A tryptophan, the only one in the binding site, sits on a loop of our target, a DUF4440 domain-containing protein from Actinomycetes. A 70-residue minibinder lays two helices across this site. All the structures and binding effects described here come from computational prediction, and none from laboratory measurement.

Target: MESSSQRHELIRREPIFHHPELIWDASSFDEQIAEDFNEVGASGRCYSRSEVKEIVLGRLKGTHADSLTDGYRIEGAESRILADDVVQVLYTLRTPSRVTRRSTLYRRRDSTWQAVFHQGTVVEGATG

Starting binder: NRIRRRLKRIIDRMKRILRDELRALYAARREVRRRGSSGENAAIDEILSDMIDELRDMLDRLNNLRFALQ

The predicted pose of the binder on its target:
């Protein structure tokens, strides 16, 4: 990561996949999401890149619900430089129904940053 | 509560408007960056980035207000 401004922009991509101004179609998805991306959902289910892409594009087309429509709050967002080309973003995501801890790993490819991994973990017994 | 529901609708509308404008600003910035890093392009990039930052701040605040109304 070359500057704190770049790390700030990465934090602003969170909650990842819920910003239609950043990802609105398959091409914009492919620009920001690495080819080797995968995800562990907050419930423990693993998702491949193609499964996440289908879910995200379905949400944009209106065939899937967006769980964050009723609002959310990001707390404690921070970034950690793990290597010259790897940044981790950490935050707490509050929704009316649950609280989760989130981690997204970004890797720089040339002059662009792509998400390579996202994981959520439910905070037991907590809600918004 | 009728007031809470009305505020939620207003916030949701404002968020849609901001997101539409942000997408246009991001597209413009991508085009400027595709042209290269000349002095004029760098100045335009900075203006676009400042505008994006301001609208992102507003969107974040609206999101927090939306959550608080829940």
């Amino acid at each position: 990561m070359e500057s704190s401004s770049q790390r700030h922009e990465l934090i602003r991509r969170e909650p990842i996949f819920h910003h239609p101004e950043l990802i609105w179609d398959a091409s914009s998805f492919d620009e920001q999401i690495a080819e080797d991306f995968n995800e562990v959902g907050a419930s423990g289910r693993c998702y491949s890149r193609s499964e996440v892409k289908e879910i995200v594009l379905g949400r944009l087309k209106g065939t899937h619900a967006d769980s964050l429509t009723d609002g959310y709050r990001i707390e404690g967002a921070e970034s950690r430089i793990l290597a010259d080309d790897v940044v981790q973003v950490l935050y707490t995501l509050r929704t009316p129904s649950r609280v989760t801890r989130r981690s997204t790993l970004y890797r720089r490819r040339d002059s662009t940053w792509q998400a390579v991994f996202h994981q959520g973990t439910v905070v037991e017994g907590a809600t918004g | 509560n009728r007031i809470r529901r009305r505020l939620k609708r207003i916030i949701d509308r404002m968020k849609r408007i901001l997101r539409d404008e942000l997408r246009a600003l991001y597209a413009a910035r991508r085009e400027v960056r595709r042209r290269g890093s000349s002095g004029e392009n760098a100045a335009i990039d900075e203006i676009l980035s400042d505008m994006i930052d301001e609208l992102r701040d507003m969107l974040d605040r609206l999101n927090n207000l939306r959550f608080a109304l829940q």

Each variant is compared with the baseline, the best design so far. Replacements are always in the binder.

What does F67Y do on helix 2, where the phenylalanine nestles among target G71, Y72, R73, R94, T95, P96 and G128?

Prediction: Binding is essentially unchanged, and the baseline stays. Tyrosine keeps these contacts and hydrogen-bonds to the G128 backbone, suggesting that the shared ring matters more than the hydroxyl.

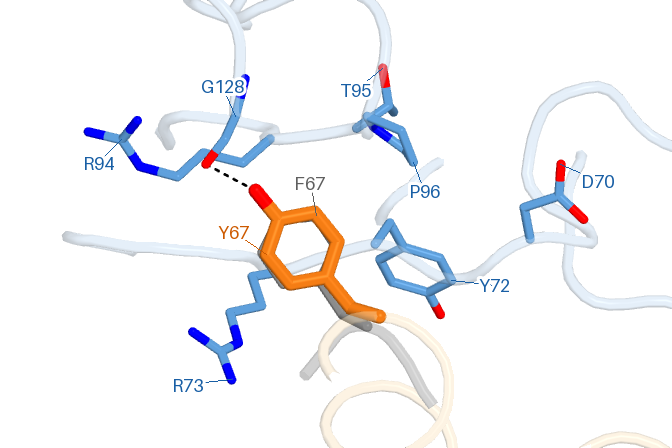
F67Y near target Y72, R94 and P96, with the old side chain gray, the new one orange and target residues blue. Throughout, dashed lines are the polar contacts of just the one model drawn; the discussion ignores those that don't recur across predictions.

What about R19H+A68M? On helix 1, R19 touches target P20 and forms a salt bridge with E21, while A68 has no steady partner.

Prediction: Binding is greatly improved, making this the baseline. H19 hydrogen-bonds to target E21, and M68 grazes R73. Binder D53, N63 and N64 gain hydrogen bonds to target H8, Y72 and R73, respectively. Helix 2 may sit better, though neither replacement can be credited alone.

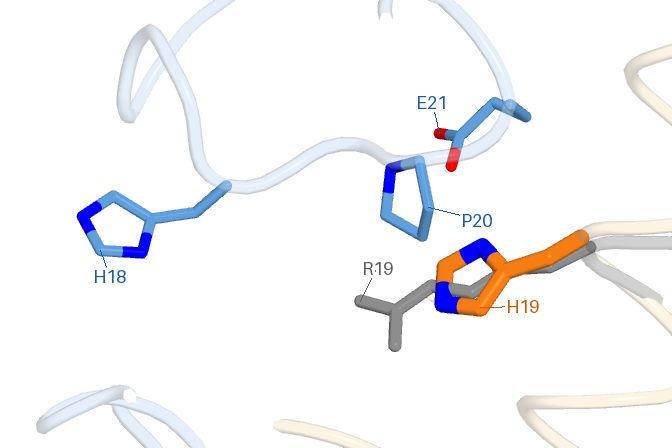
R19H beside target H18, P20 and E21.

How does H19R+N63Q fare, given that H19 bonds to target E21 and N63 holds target Y72, partly backbone to backbone?

Prediction: It scores far below the baseline. R19 regains its salt bridge, but Q63 touches Y72 without hydrogen bonding. The longer amide may fit poorly, although the reversal at 19 could also be responsible.

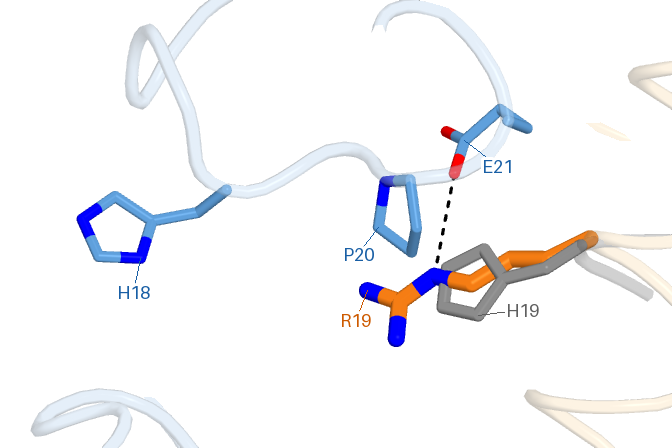
H19R beside target H18, P20 and E21.

What follows from R23V+D53Y? R23 bonds to the target's P20 backbone and lies against E21 and W24, while D53 bonds to target H8 and R12.

Prediction: Binding is sharply reduced. Both new residues still touch the target, but the bonds to P20 and H8 disappear, as do salt bridges from binder R29 and D57. The loss of polar contacts is a plausible cause.

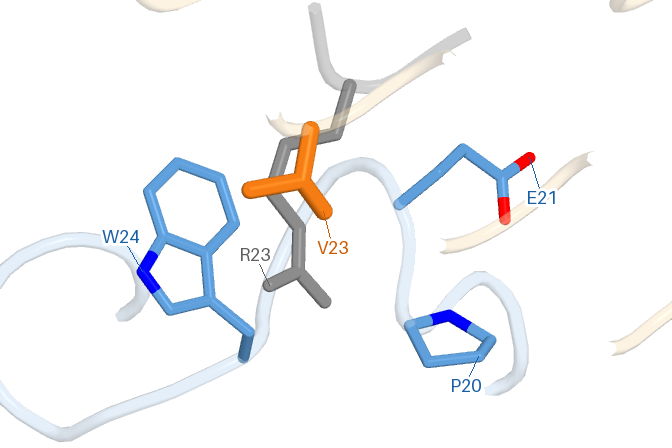
R23V with target P20, E21 and W24.

Where does D60Y+Q70Y land, when D60 pairs with target R12 and the terminal Q70 contacts target D70 and P96?

Prediction: It scores below the baseline. Y60 reaches target I74 but gives up the salt bridge, and Y70 loses glutamine's hydrogen bond to the D70 backbone. The new contact apparently cannot repay these losses.

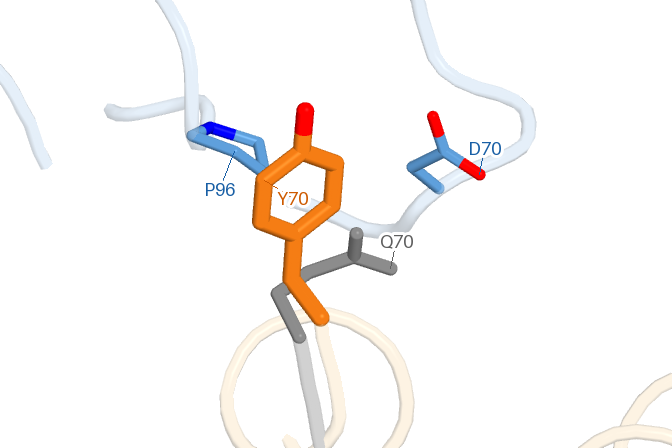
Q70Y with target D70 and P96.

What happens with R66L+F67D? R66 touches target G71 and pairs with D70, while F67 fills the patch around target Y72 and P96.

Prediction: Binding is greatly reduced, and the binder cannot be placed reliably. Trading a well-packed ring for a small charged group is probably costly, but its effect cannot be separated from that of R66L.

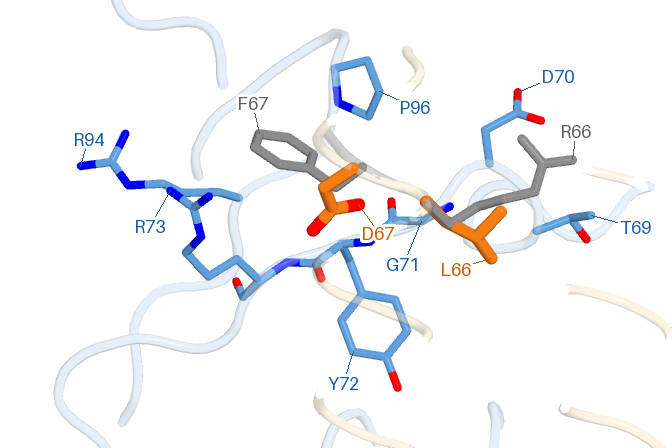
R66L+F67D laid onto the baseline's pose, near target D70, G71, Y72 and P96.

And D57Y alone, which replaces an acid paired with target R12?

Prediction: The variant scores far below the baseline. Y57 finds no lasting contact, and binder D60 also loses its bridge to R12. This arginine seems to favor a cluster of acids opposite it.

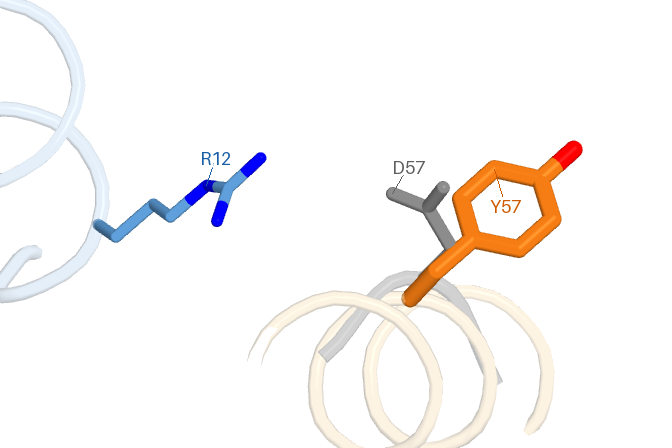
D57Y with target R12.

What comes of H19I+L22H, at two helix 1 positions that both touch target E21?

Prediction: Binding is reduced. I19 keeps its packing but loses the hydrogen bond, while H22 gains one to the E21 backbone. Other contacts shift in both directions, leaving no clear single cause.

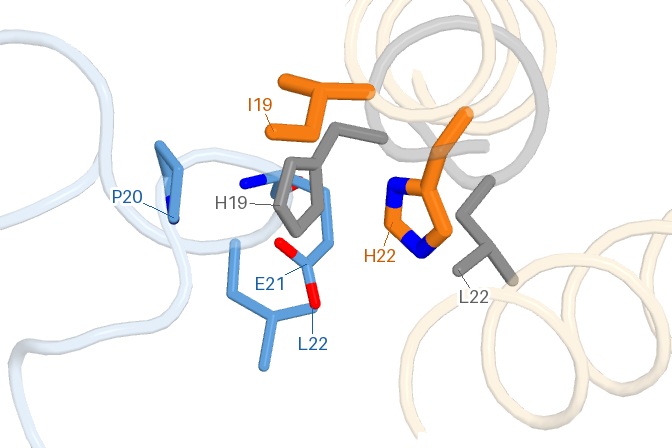
H19I+L22H facing target P20, E21 and L22.

How about R29H, where the helix 1 arginine forms a salt bridge with target E9?

Prediction: This scores below the baseline. H29 makes no stable contact, probably because histidine is shorter and mostly uncharged. Binder R56 switches its salt bridge from target E21 to E9, apparently without making up the difference.

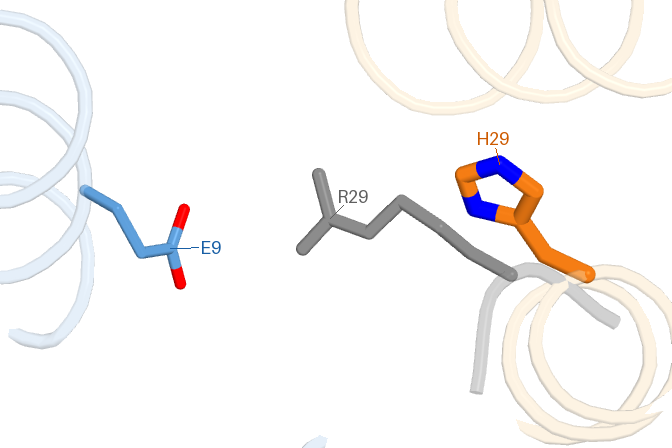
R29H with target E9.

What would D53L+L59R do? D53 bonds to target H8 and R12 near the like-charged E9, and L59 only brushes the target around E21.

Prediction: Binding is strongly reduced, with no dependable pose to inspect. Leucine's side chain cannot hydrogen-bond to H8, but either replacement could be responsible.

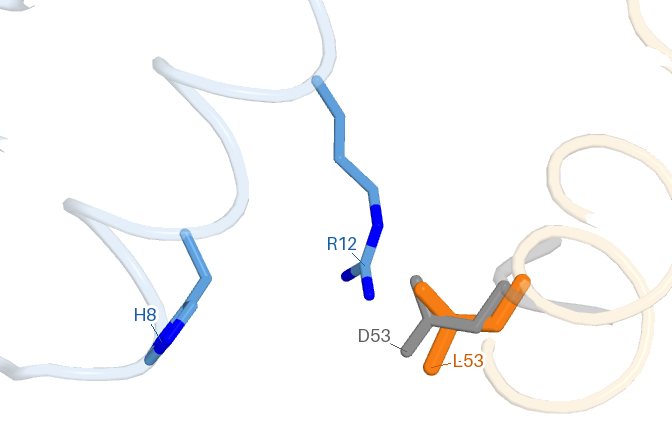
D53L with target H8 and R12.

What does R66Y change, given the arginine's hold on target D70 and G71?

Prediction: It scores far below the baseline. Y66 still touches D70 but loses the salt bridge and the G71 contact, and binder N63 loses its backbone bond to target Y72. A rigid, neutral ring may suit this loop poorly.

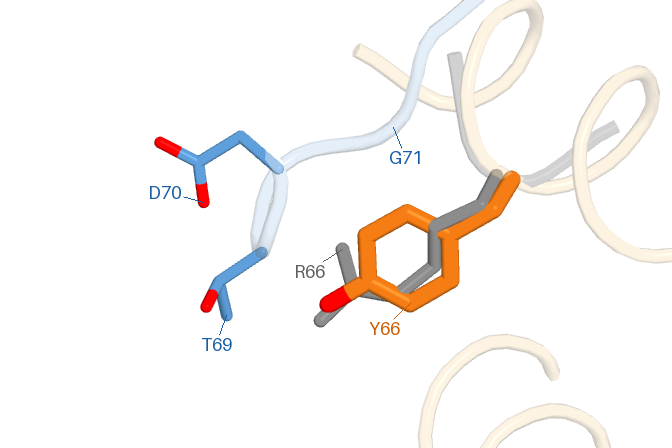
R66Y beside target T69, D70 and G71.

What about Y26L on helix 1, where tyrosine rests against target E21 and L22?

Prediction: Binding is improved, and the replacement joins the baseline. L26 touches only E21, while binder R56 moves its salt bridge from target E21 to E9. A smaller side chain may let the helices settle, though the contacts do not clearly explain the gain.

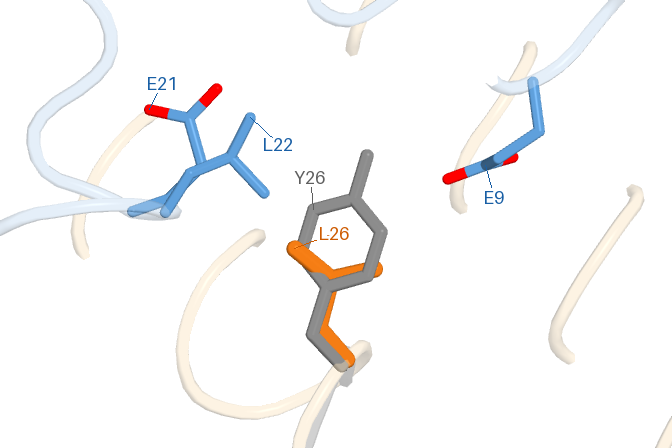
Y26L with target E9, E21 and L22.

How does D53E fare, now that the aspartate only skims target H8 and R12?

Prediction: It scores above the baseline and is carried forward. E53 lies against H8, hydrogen-bonds to it and forms a salt bridge with R12. The extra methylene likely brings the same charge within reach of both.

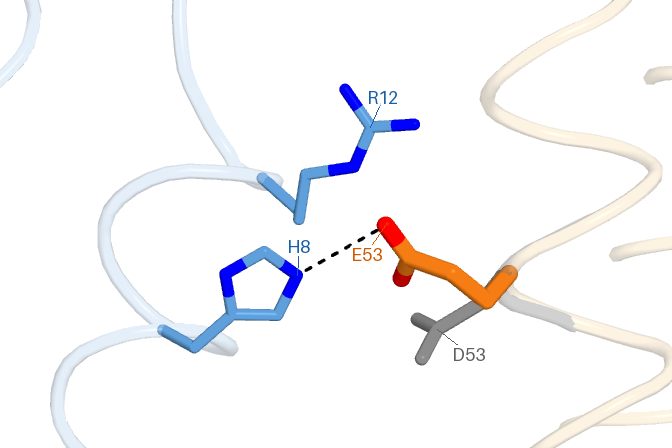
D53E with target H8 and R12.

What is the effect of Q70S, where the terminal glutamine leans on target D70 and P96?

Prediction: Binding is about unchanged, so Q70 stays. Serine keeps the P96 contact and bonds to the D70 backbone, suggesting that a long side chain is unnecessary here.

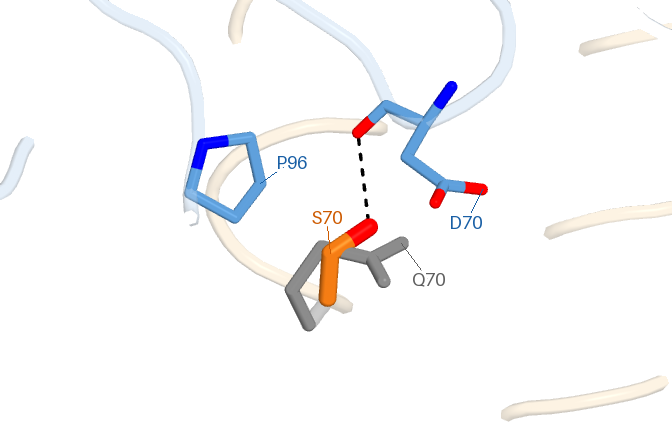
Q70S with target D70 and P96.

What happens when R56E reverses a charge? R56 pairs with target E9 but also lies against the positive R12.

Prediction: Binding is greatly reduced. E56 bridges to R12, but the E9 pairing is gone, and binder E53 loses its hold on H8 and R12. Relieving one repulsion appears to disrupt the wider network.

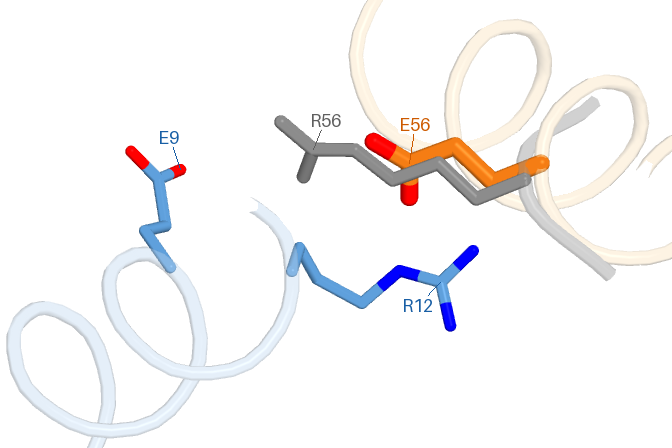
R56E with target E9 and R12.

And R66K, which puts another base in place of the arginine paired with target D70?

Prediction: Binding is effectively unchanged, and R66 remains. Lysine lacks the salt bridge but touches target T69, D70 and G71 and bonds to the T69 backbone. Set beside tyrosine, this suggests that a long, flexible, positive side chain matters more than that particular bridge.

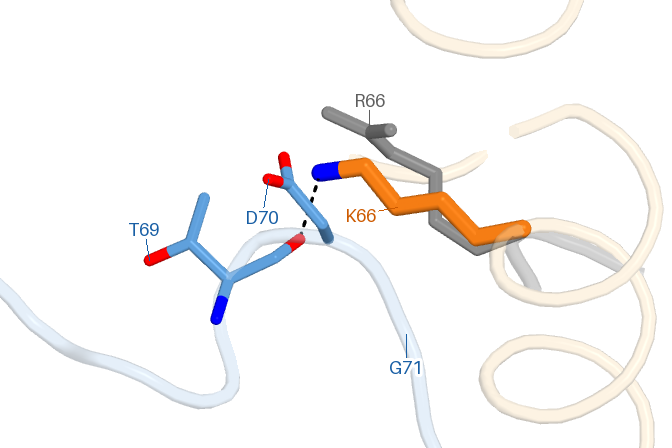
R66K beside target T69, D70 and G71.

The best design overall carries R19H+Y26L+D53E+A68M. Its predicted binding is greatly improved over the start, and its interface is modelled with confidence.

Final binder: NRIRRRLKRIIDRMKRILHDELRALLAARREVRRRGSSGENAAIDEILSDMIEELRDMLDRLNNLRFMLQ

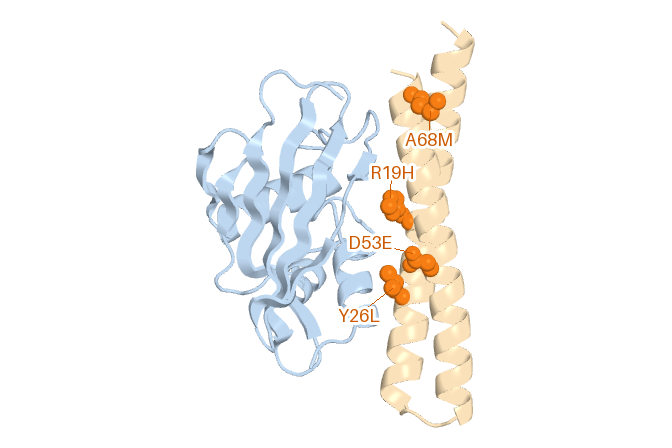
The final complex, with the target pale blue, the binder pale orange and the side chains that differ from the start as orange spheres.

So what does this target want? On helix 2, the predictions favor an aromatic ring at 67 against the target's Y72 and P96 patch, arginine or lysine at 66 beside target D70, and acids at 53, 57 and 60 around target R12, with glutamate preferred at 53. Arginines at binder 29 and 56 answer target E9. Binder N63 and N64 supply hydrogen bonds to target Y72 and R73, though neither they nor D60 are tested alone.

On helix 1, the favored design meets the target loop from P20 to W24 with H19, L22, R23 and L26, and only leucine at 26 has its benefit isolated. The predictions argue against tyrosine at 57 or 66, histidine at 29, an acid at 56, and removing the charge at 66 together with the ring at 67.